User: How does this 76-residue minibinder sit on its target, a PilZ domain-containing protein from Microbacteriaceae?

Target: MLRPVPPLPIRPDPEPAYRVPWHFDRTLERPRFALVNVGDEVLHAISLHLLGSGTMLSRAPVTVRPAERLSTTIRGDDLALDTILVVRWFRPDGGEYLWRVSF

Starting design: SFSNAEKRRIADGAVAIERELVRRIKNGPVLPGEGDSEEQTARKMRRIEAYLDRLERTPAADLPDELVARLAETVQ

A model of the two together, with the target as the first chain:
């Protein structure tokens, strides 16, 4: 009986690079906008910040599950020219992320 | 309405918050942006920084009440 050859070690696939889990929906009637969680993780402590001339109602941080939407009202005459939306969130592992979005 | 002391305190707080966010965007591991090119983003950032510098230099008596009210929302 031949000696069995041990199987090669199974290596896990490399972890895929983390991609932005948001889609910023600009198709709503102004001044409404929405962020959609298009990833597969619950995202925590989401906060939104504006840099520039745009204005937005203040809100407490929220949790957004996959496929859920976070609606916001953002006003400004020249948002595309002079305003950046910054999205801050935490992944389930506690990692903090920032994403900048234009209008 | 806001007193001059309150106006200055609110403006300074808002500037500190926005400068920290600008610093984190420029220096930190921020995920790639959407919509604007790198050049467009840099132009917006320079405009924003100039605005913050101006706000720091503006005497409290010259700060419009409407601007101060907007900034107060930023520091909450």
């Amino acid at each position: 009986m031949l000696r069995p050859v041990p199987p090669l070690p199974i290596r896990p696939d490399p972890e895929p690079a983390y991609r932005v889990p948001w889609h910023f929906d600009r198709t709503l009637e102004r001044p409404r906008f929405a962020l959609v969680n298009v990833g597969d993780e619950v995202l925590h402590a989401i906060s939104l910040h504006l840099l520039g001339s745009g204005t937005m109602l203040s809100r407490a941080p929220v949790t957004v599950r996959p496929a859920e939407r976070l609606s916001t009202t953002i006003r400004g005459d020249d948002l595309a020219l002079d305003t950046i939306l910054v999205v801050r969130w935490f992944r389930p592992d506690g990692g903090e992320y920032l994403w900048r979005v234009s209008f | 309405s806001f007193s001059n002391a309150e106006k200055r305190r609110i403006a300074d707080g808002a500037v500190a918050i926005e400068r920290e966010l600008v610093r984190r965007i420029k220096n930190g591991p921020v995920l790639p942006g959407e919509g604007d090119s790198e050049e467009q983003t840099a132009r917006k950032m320079r405009r924003i920084e100039a605005y913050l510098d101006r706000l720091e230099r503006t005497p409290a008596a010259d700060l419009p009440d409407e601007l101060v009210a907007r900034l107060a929302e930023t520091v909450q």

Advisor: The binder's first helix lies across the target's strands at H49, L51, V86 and L98. The following loop runs past target W99 and S102, the second helix meets target L81 and I84, and the third reaches target T55. All structures and outcomes here are computed predictions, not laboratory measurements.

User: Take the start as the working design. Binder E18 touches target L51, and E34 meets target W99 and S102. Binder K44 hydrogen-bonds to the backbone of target A80 and T83, and I48 rests on target L51 and I84. What does E18V+E34L+K44S+I48Q do to engagement?

Advisor: Engagement is predicted to be far weaker. No reliable bound arrangement emerges, so there are no new contacts to read. Lost hydrogen bonds or a polar glutamine on a hydrophobic patch could contribute.

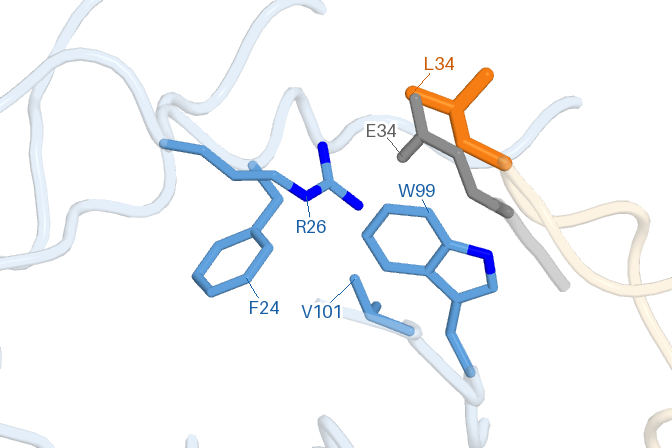
E34L near target F24, R26, W99 and V101, with the old side chain gray, the new one orange and target residues blue. Only one of the repeated predictions is pictured each time, with dashes for its possible hydrogen bonds; the text goes by what most predictions agree on, which may be fewer bonds.

User: Binder I25 touches target V86 and R100, D36 meets target S102, and R70 reaches target G54 and T55. Does binding survive I25V+D36K+K44H+R70T, which also replaces the hydrogen-bonding lysine?

Advisor: No, predicted binding weakens greatly, again without a dependable placement. Four contact points change together, so the cause is unresolved. The start remains the working design.

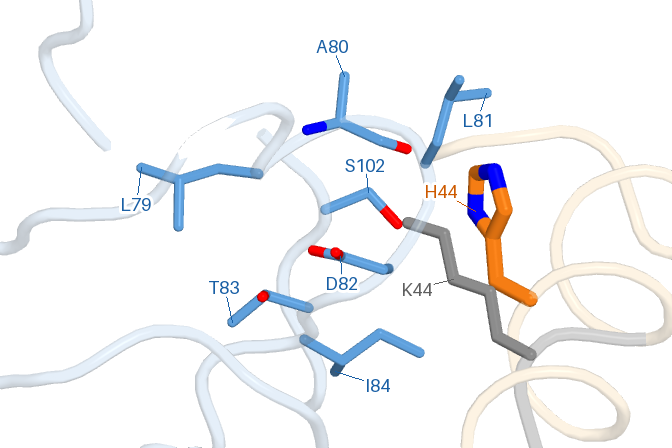
K44H beside target L79 through I84 and S102.

User: Binder P29, in the loop, has no stable target contact. Does P29D push affinity up or down?

Advisor: Up, by a large predicted margin, and this becomes the working design. D29 only grazes target L98, but binder V30 now lies against target W99 and R100, and binder L31 trades target Y18 and W89 for W99. Removing proline's backbone constraint probably lets the loop settle along the target strand.

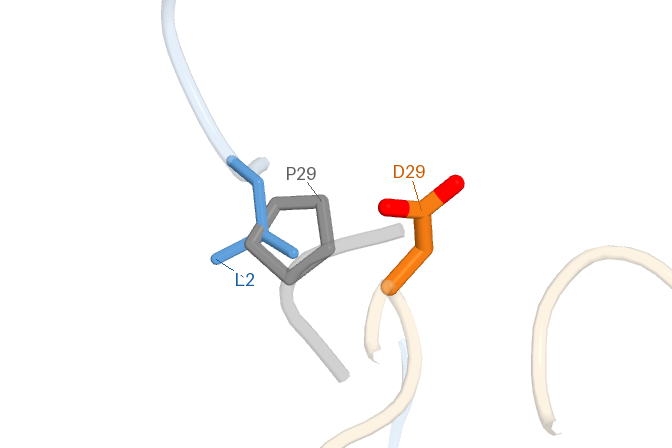
P29D, shown with target L2.

User: Binder R70, in the third helix, now simply leans on target T55. Predict the consequence of R70K.

Advisor: Probably no change in engagement. Lysine also leans on T55, suggesting that either long, positive side chain serves. The working design keeps arginine.

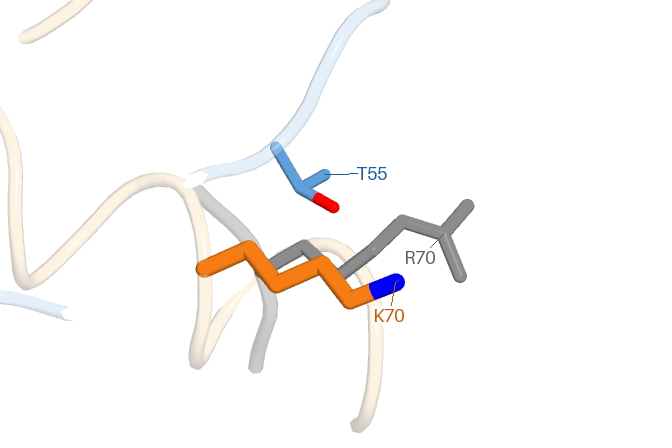
R70K beside target T55.

User: Binder K44 hydrogen-bonds to target A80 and S102, and I48 covers target L51, G52 and I84. Binder G28 has no lasting contact, and Q76 brushes target S58. Does binding survive G28V+K44I+I48E+Q76N intact?

Advisor: No, it is predicted to weaken sharply, and the set is dropped. The binder shifts, with I44 against target L51 and D82 through I84, while E48 only skims target L51 and G52. Isoleucine cannot make lysine's side-chain hydrogen bonds, and glutamate plausibly suits this hydrophobic surface poorly, though neither effect is isolated.

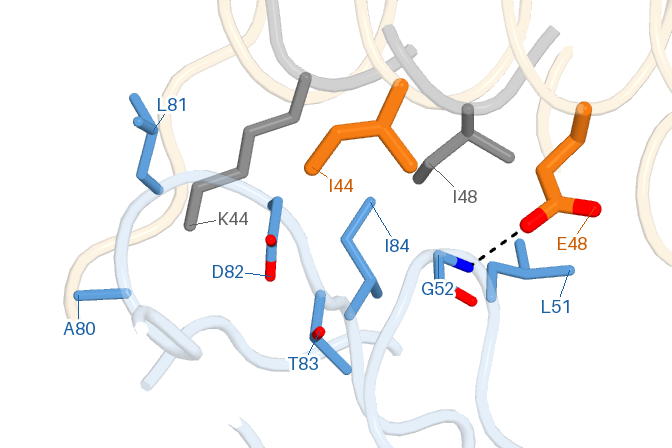
K44I+I48E with target L51, G52 and A80 through I84.

User: Binder L21 sits on target H49 and L51, E34 grazes target R26, D36 hydrogen-bonds to target S102, and R70 touches target T55. Which way does L21K+E34H+D36E+R70K move affinity?

Advisor: Far down in the prediction, so the working design stands. K21 still touches target L51 and bonds to the backbone of L50, and E36 keeps the bond to target S102. Binder H34 and K70 hold no stable contacts, and binder I48 and Y51 lose packing. A charge on the hydrophobic patch is one plausible cause.

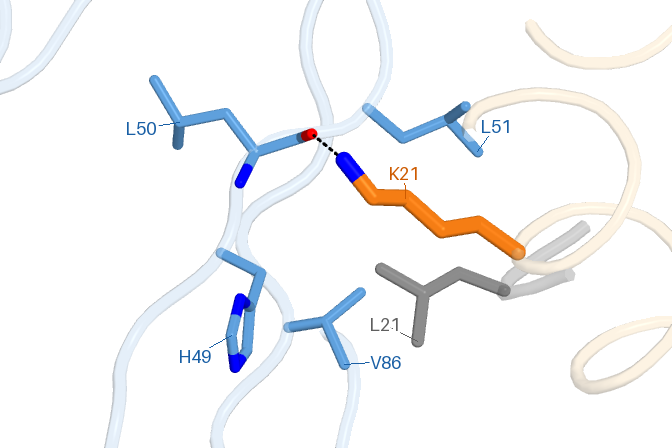
L21K among target H49, L50, L51 and V86.

User: Binder V30 lies on target L98, W99 and R100, K44 and I48 both touch target I84, and G28 has no steady partner. What follows from G28F+V30Y+K44R+I48R?

Advisor: Probably far weaker engagement, and nothing carries forward. The binder has no trustworthy placement. Larger side chains may crowd the interface, and R48 would bring charge to a nonpolar surface.

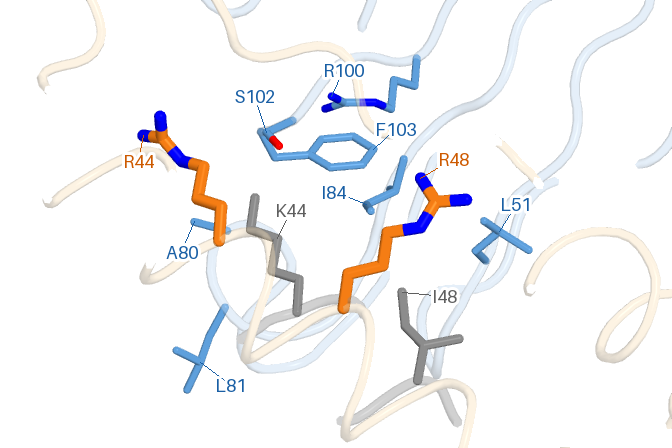
K44R+I48R laid onto the earlier design's pose, near target L51, A80, L81, I84, R100 and S102.

User: Binder L31 touches target V20 and W99 and pairs its backbone with target L98 and R100. Binder E34 grazes target R26, I48 covers the patch at target L51, and binder Y51 rests on target G52 and S53. Does binding survive L31R+E34D+I48Y+Y51M?

Advisor: Yes, predicted binding is about the same, and the working design stays. R31 preserves the backbone pairing, D34 forms a salt bridge with target R26, and Y48 still covers target L51 and G52, while M51 loses contact. Gains and losses may cancel.

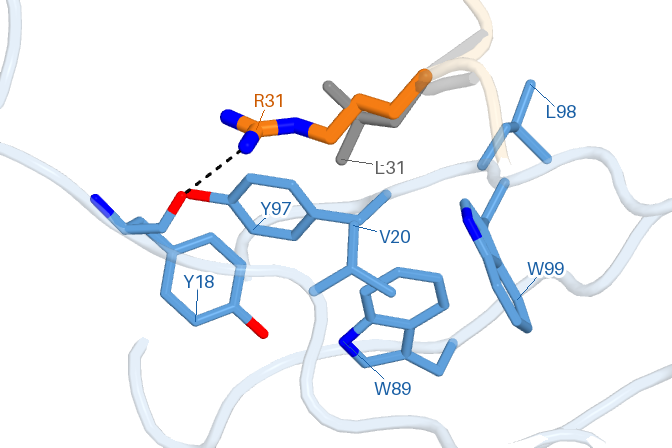
L31R among target Y18, V20, W89, Y97, L98 and W99.

User: Binder D36 hydrogen-bonds to target S102 from the loop. Does D36M raise or lower affinity?

Advisor: Neither, by prediction, so it is not kept. Methionine rests against S102 without the hydrogen bond, which suggests that bond is dispensable.

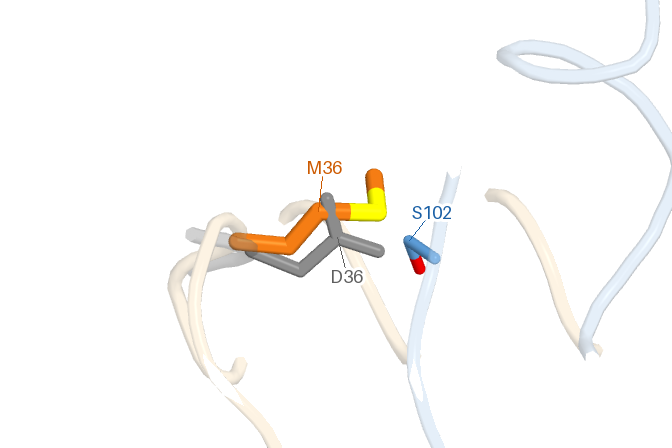
D36M beside target S102.

User: Binder V30 lies along target L98, W99 and R100. Predict the effect of V30L.

Advisor: Engagement probably stays level, and valine remains. Leucine touches the same three residues. Binder L31 gains aromatic neighbors while the first helix sheds some contacts, so the extra carbon seems to be accommodated without net benefit.

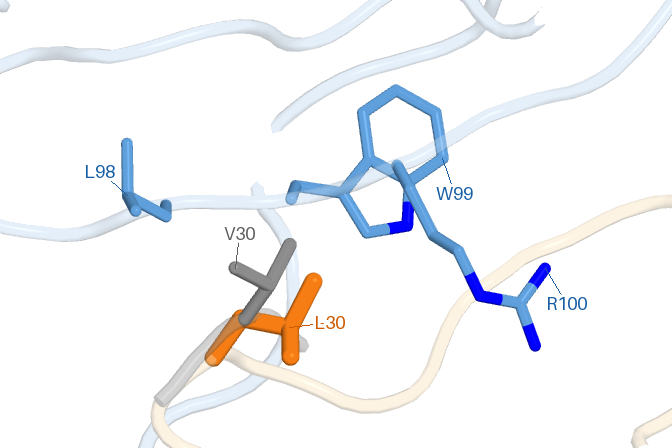
V30L against target L98, W99 and R100.

User: Does binding survive D36S, another replacement of the aspartate bonded to target S102?

Advisor: Yes, it is expected to stay intact, and the working design is unchanged. Serine only brushes S102. As with methionine, this exact side chain appears to matter little.

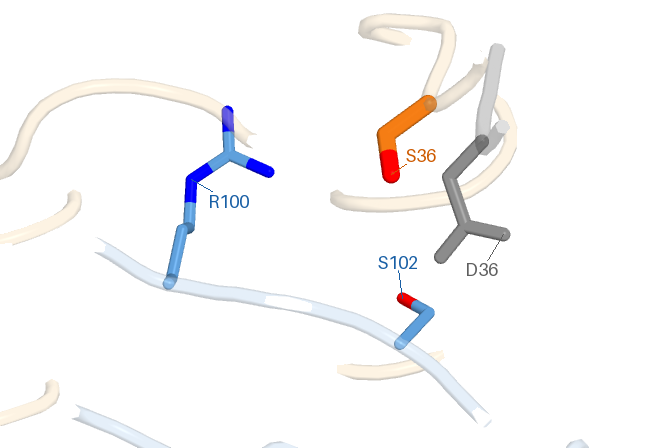
D36S near target R100 and S102.

User: Binder G35 has no stable contact, R47 touches target L81, R70 touches target T55, and E73 bonds to the backbone of target S58. Does G35T+R47K+R70K+E73N push affinity up or down?

Advisor: Up in the prediction, and all four substitutions enter the working design. K70 adds hydrogen bonds to the backbone of target G52 and G54, N73 rests on target S58, and T35 and K47 make only glancing contacts. Binder E38 also gains a salt bridge with target R100. Better anchoring at both sites may explain the gain, but R70K alone was neutral, and no single substitution can take the credit.

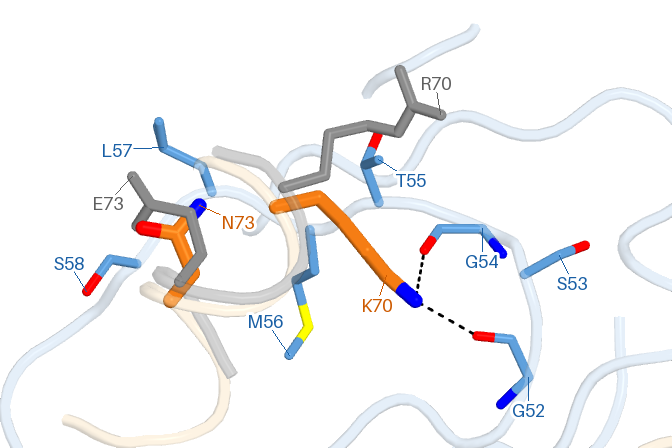
R70K+E73N along target G52 through S58.

User: Binder P32, in the loop, makes a backbone hydrogen bond to target W99. What does P32E do to engagement?

Advisor: It probably weakens it, so proline stays. Glutamate keeps that bond and forms a salt bridge with target R100, but binder E38 loses its own bridge and binder T41 its packing there. The new charge may merely compete for an occupied arginine, and proline's rigidity may help at this position.

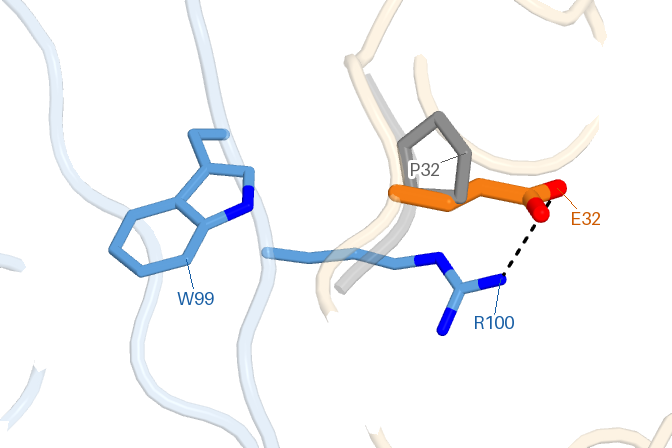
P32E beside target W99 and R100.

User: Binder D29 grazes target L98, V30 lies on target L98 through R100, Y51 covers target G52 and S53, and N73 touches target S58. Does binding survive D29R+V30M+Y51R+N73A intact?

Advisor: No, modelled binding weakens, and the set is left behind. M30 additionally reaches target V86 and R51 bonds to the backbone of target G52, but A73 loses contact and binder R24 loses its salt bridge with target E96. The first helix may be disturbed, though this round cannot say by which substitution.

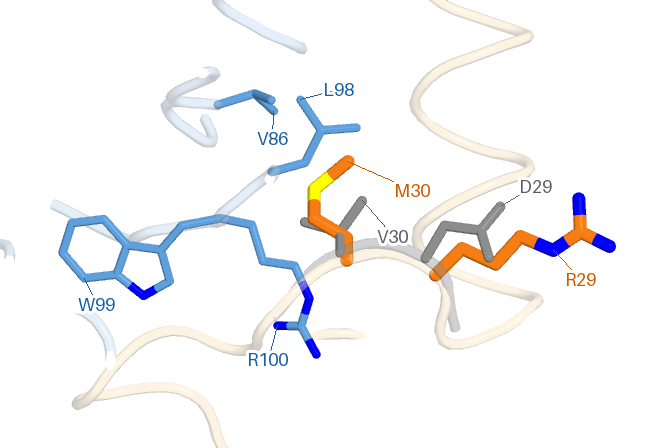
V30M+D29R with target V86, L98, W99 and R100.

User: Binder L21, in the first helix, sits on target H49 and L51. Which way does L21Y move affinity?

Advisor: Neither way, the prediction suggests, so leucine stays. Tyrosine keeps both contacts, hydrogen-bonds to target H49 and reaches target V86 and L98. There seems to be room for a ring, but the contacts do not explain the lack of gain.

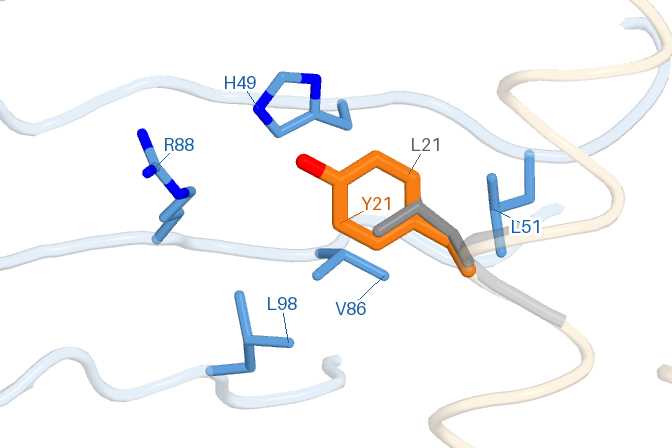
L21Y among target H49, L51, V86, R88 and L98.

User: Binder K44, in the second helix, hydrogen-bonds to target A80, T83 and S102 and lies against target L81 and I84. Predict the consequence of K44T.

Advisor: Probably no change in engagement, and lysine is retained. Threonine bonds to the backbone of target A80 and L81 and touches target L81, D82 and I84. A positive charge therefore seems unnecessary here, and the earlier losses cannot simply be blamed on removing this lysine.

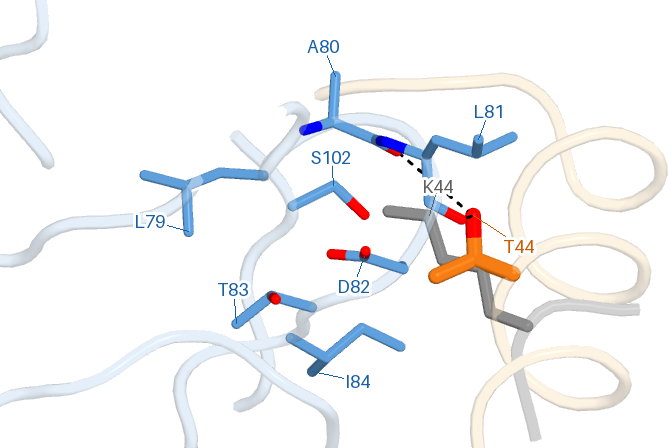
K44T beside target L79 through I84 and S102.

User: Which design ranks best overall?

Advisor: The one carrying P29D+G35T+R47K+R70K+E73N. It is predicted to bind far better than the start, with a confidently modelled interface.

Final design: SFSNAEKRRIADGAVAIERELVRRIKNGDVLPGETDSEEQTARKMRKIEAYLDRLERTPAADLPDELVAKLANTVQ

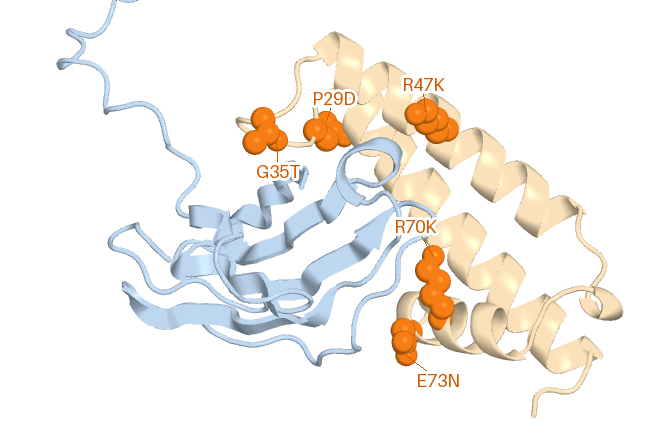
The final complex, with the target pale blue, the binder pale orange and side chains that differ from the start as orange spheres.

User: What does this target want from a binder?

Advisor: The predictions favor a loop whose backbone, at binder positions 31 to 33, hydrogen-bonds along target L98 through R100. They prefer aspartate to proline at 29 but proline to glutamate at 32, and accept valine or leucine at 30.

They also favor uncharged, largely hydrophobic cover over target L51: leucine or tyrosine at binder 21, and isoleucine at 48, where tyrosine is tolerated within a combination. Lysine at 21 and glutamine, glutamate or arginine at 48 are best avoided, although each appears only alongside other substitutions.

Around that core, the favored design offers hydrogen bonds to the target's backbone from lysine at binder 70 and at 44, where threonine also serves. Its salt bridges join binder R24 to target E96 and binder E38 to target R100, and a second acid aimed at that arginine from position 32 is disfavored. Binder position 36 is permissive, accepting aspartate, methionine or serine.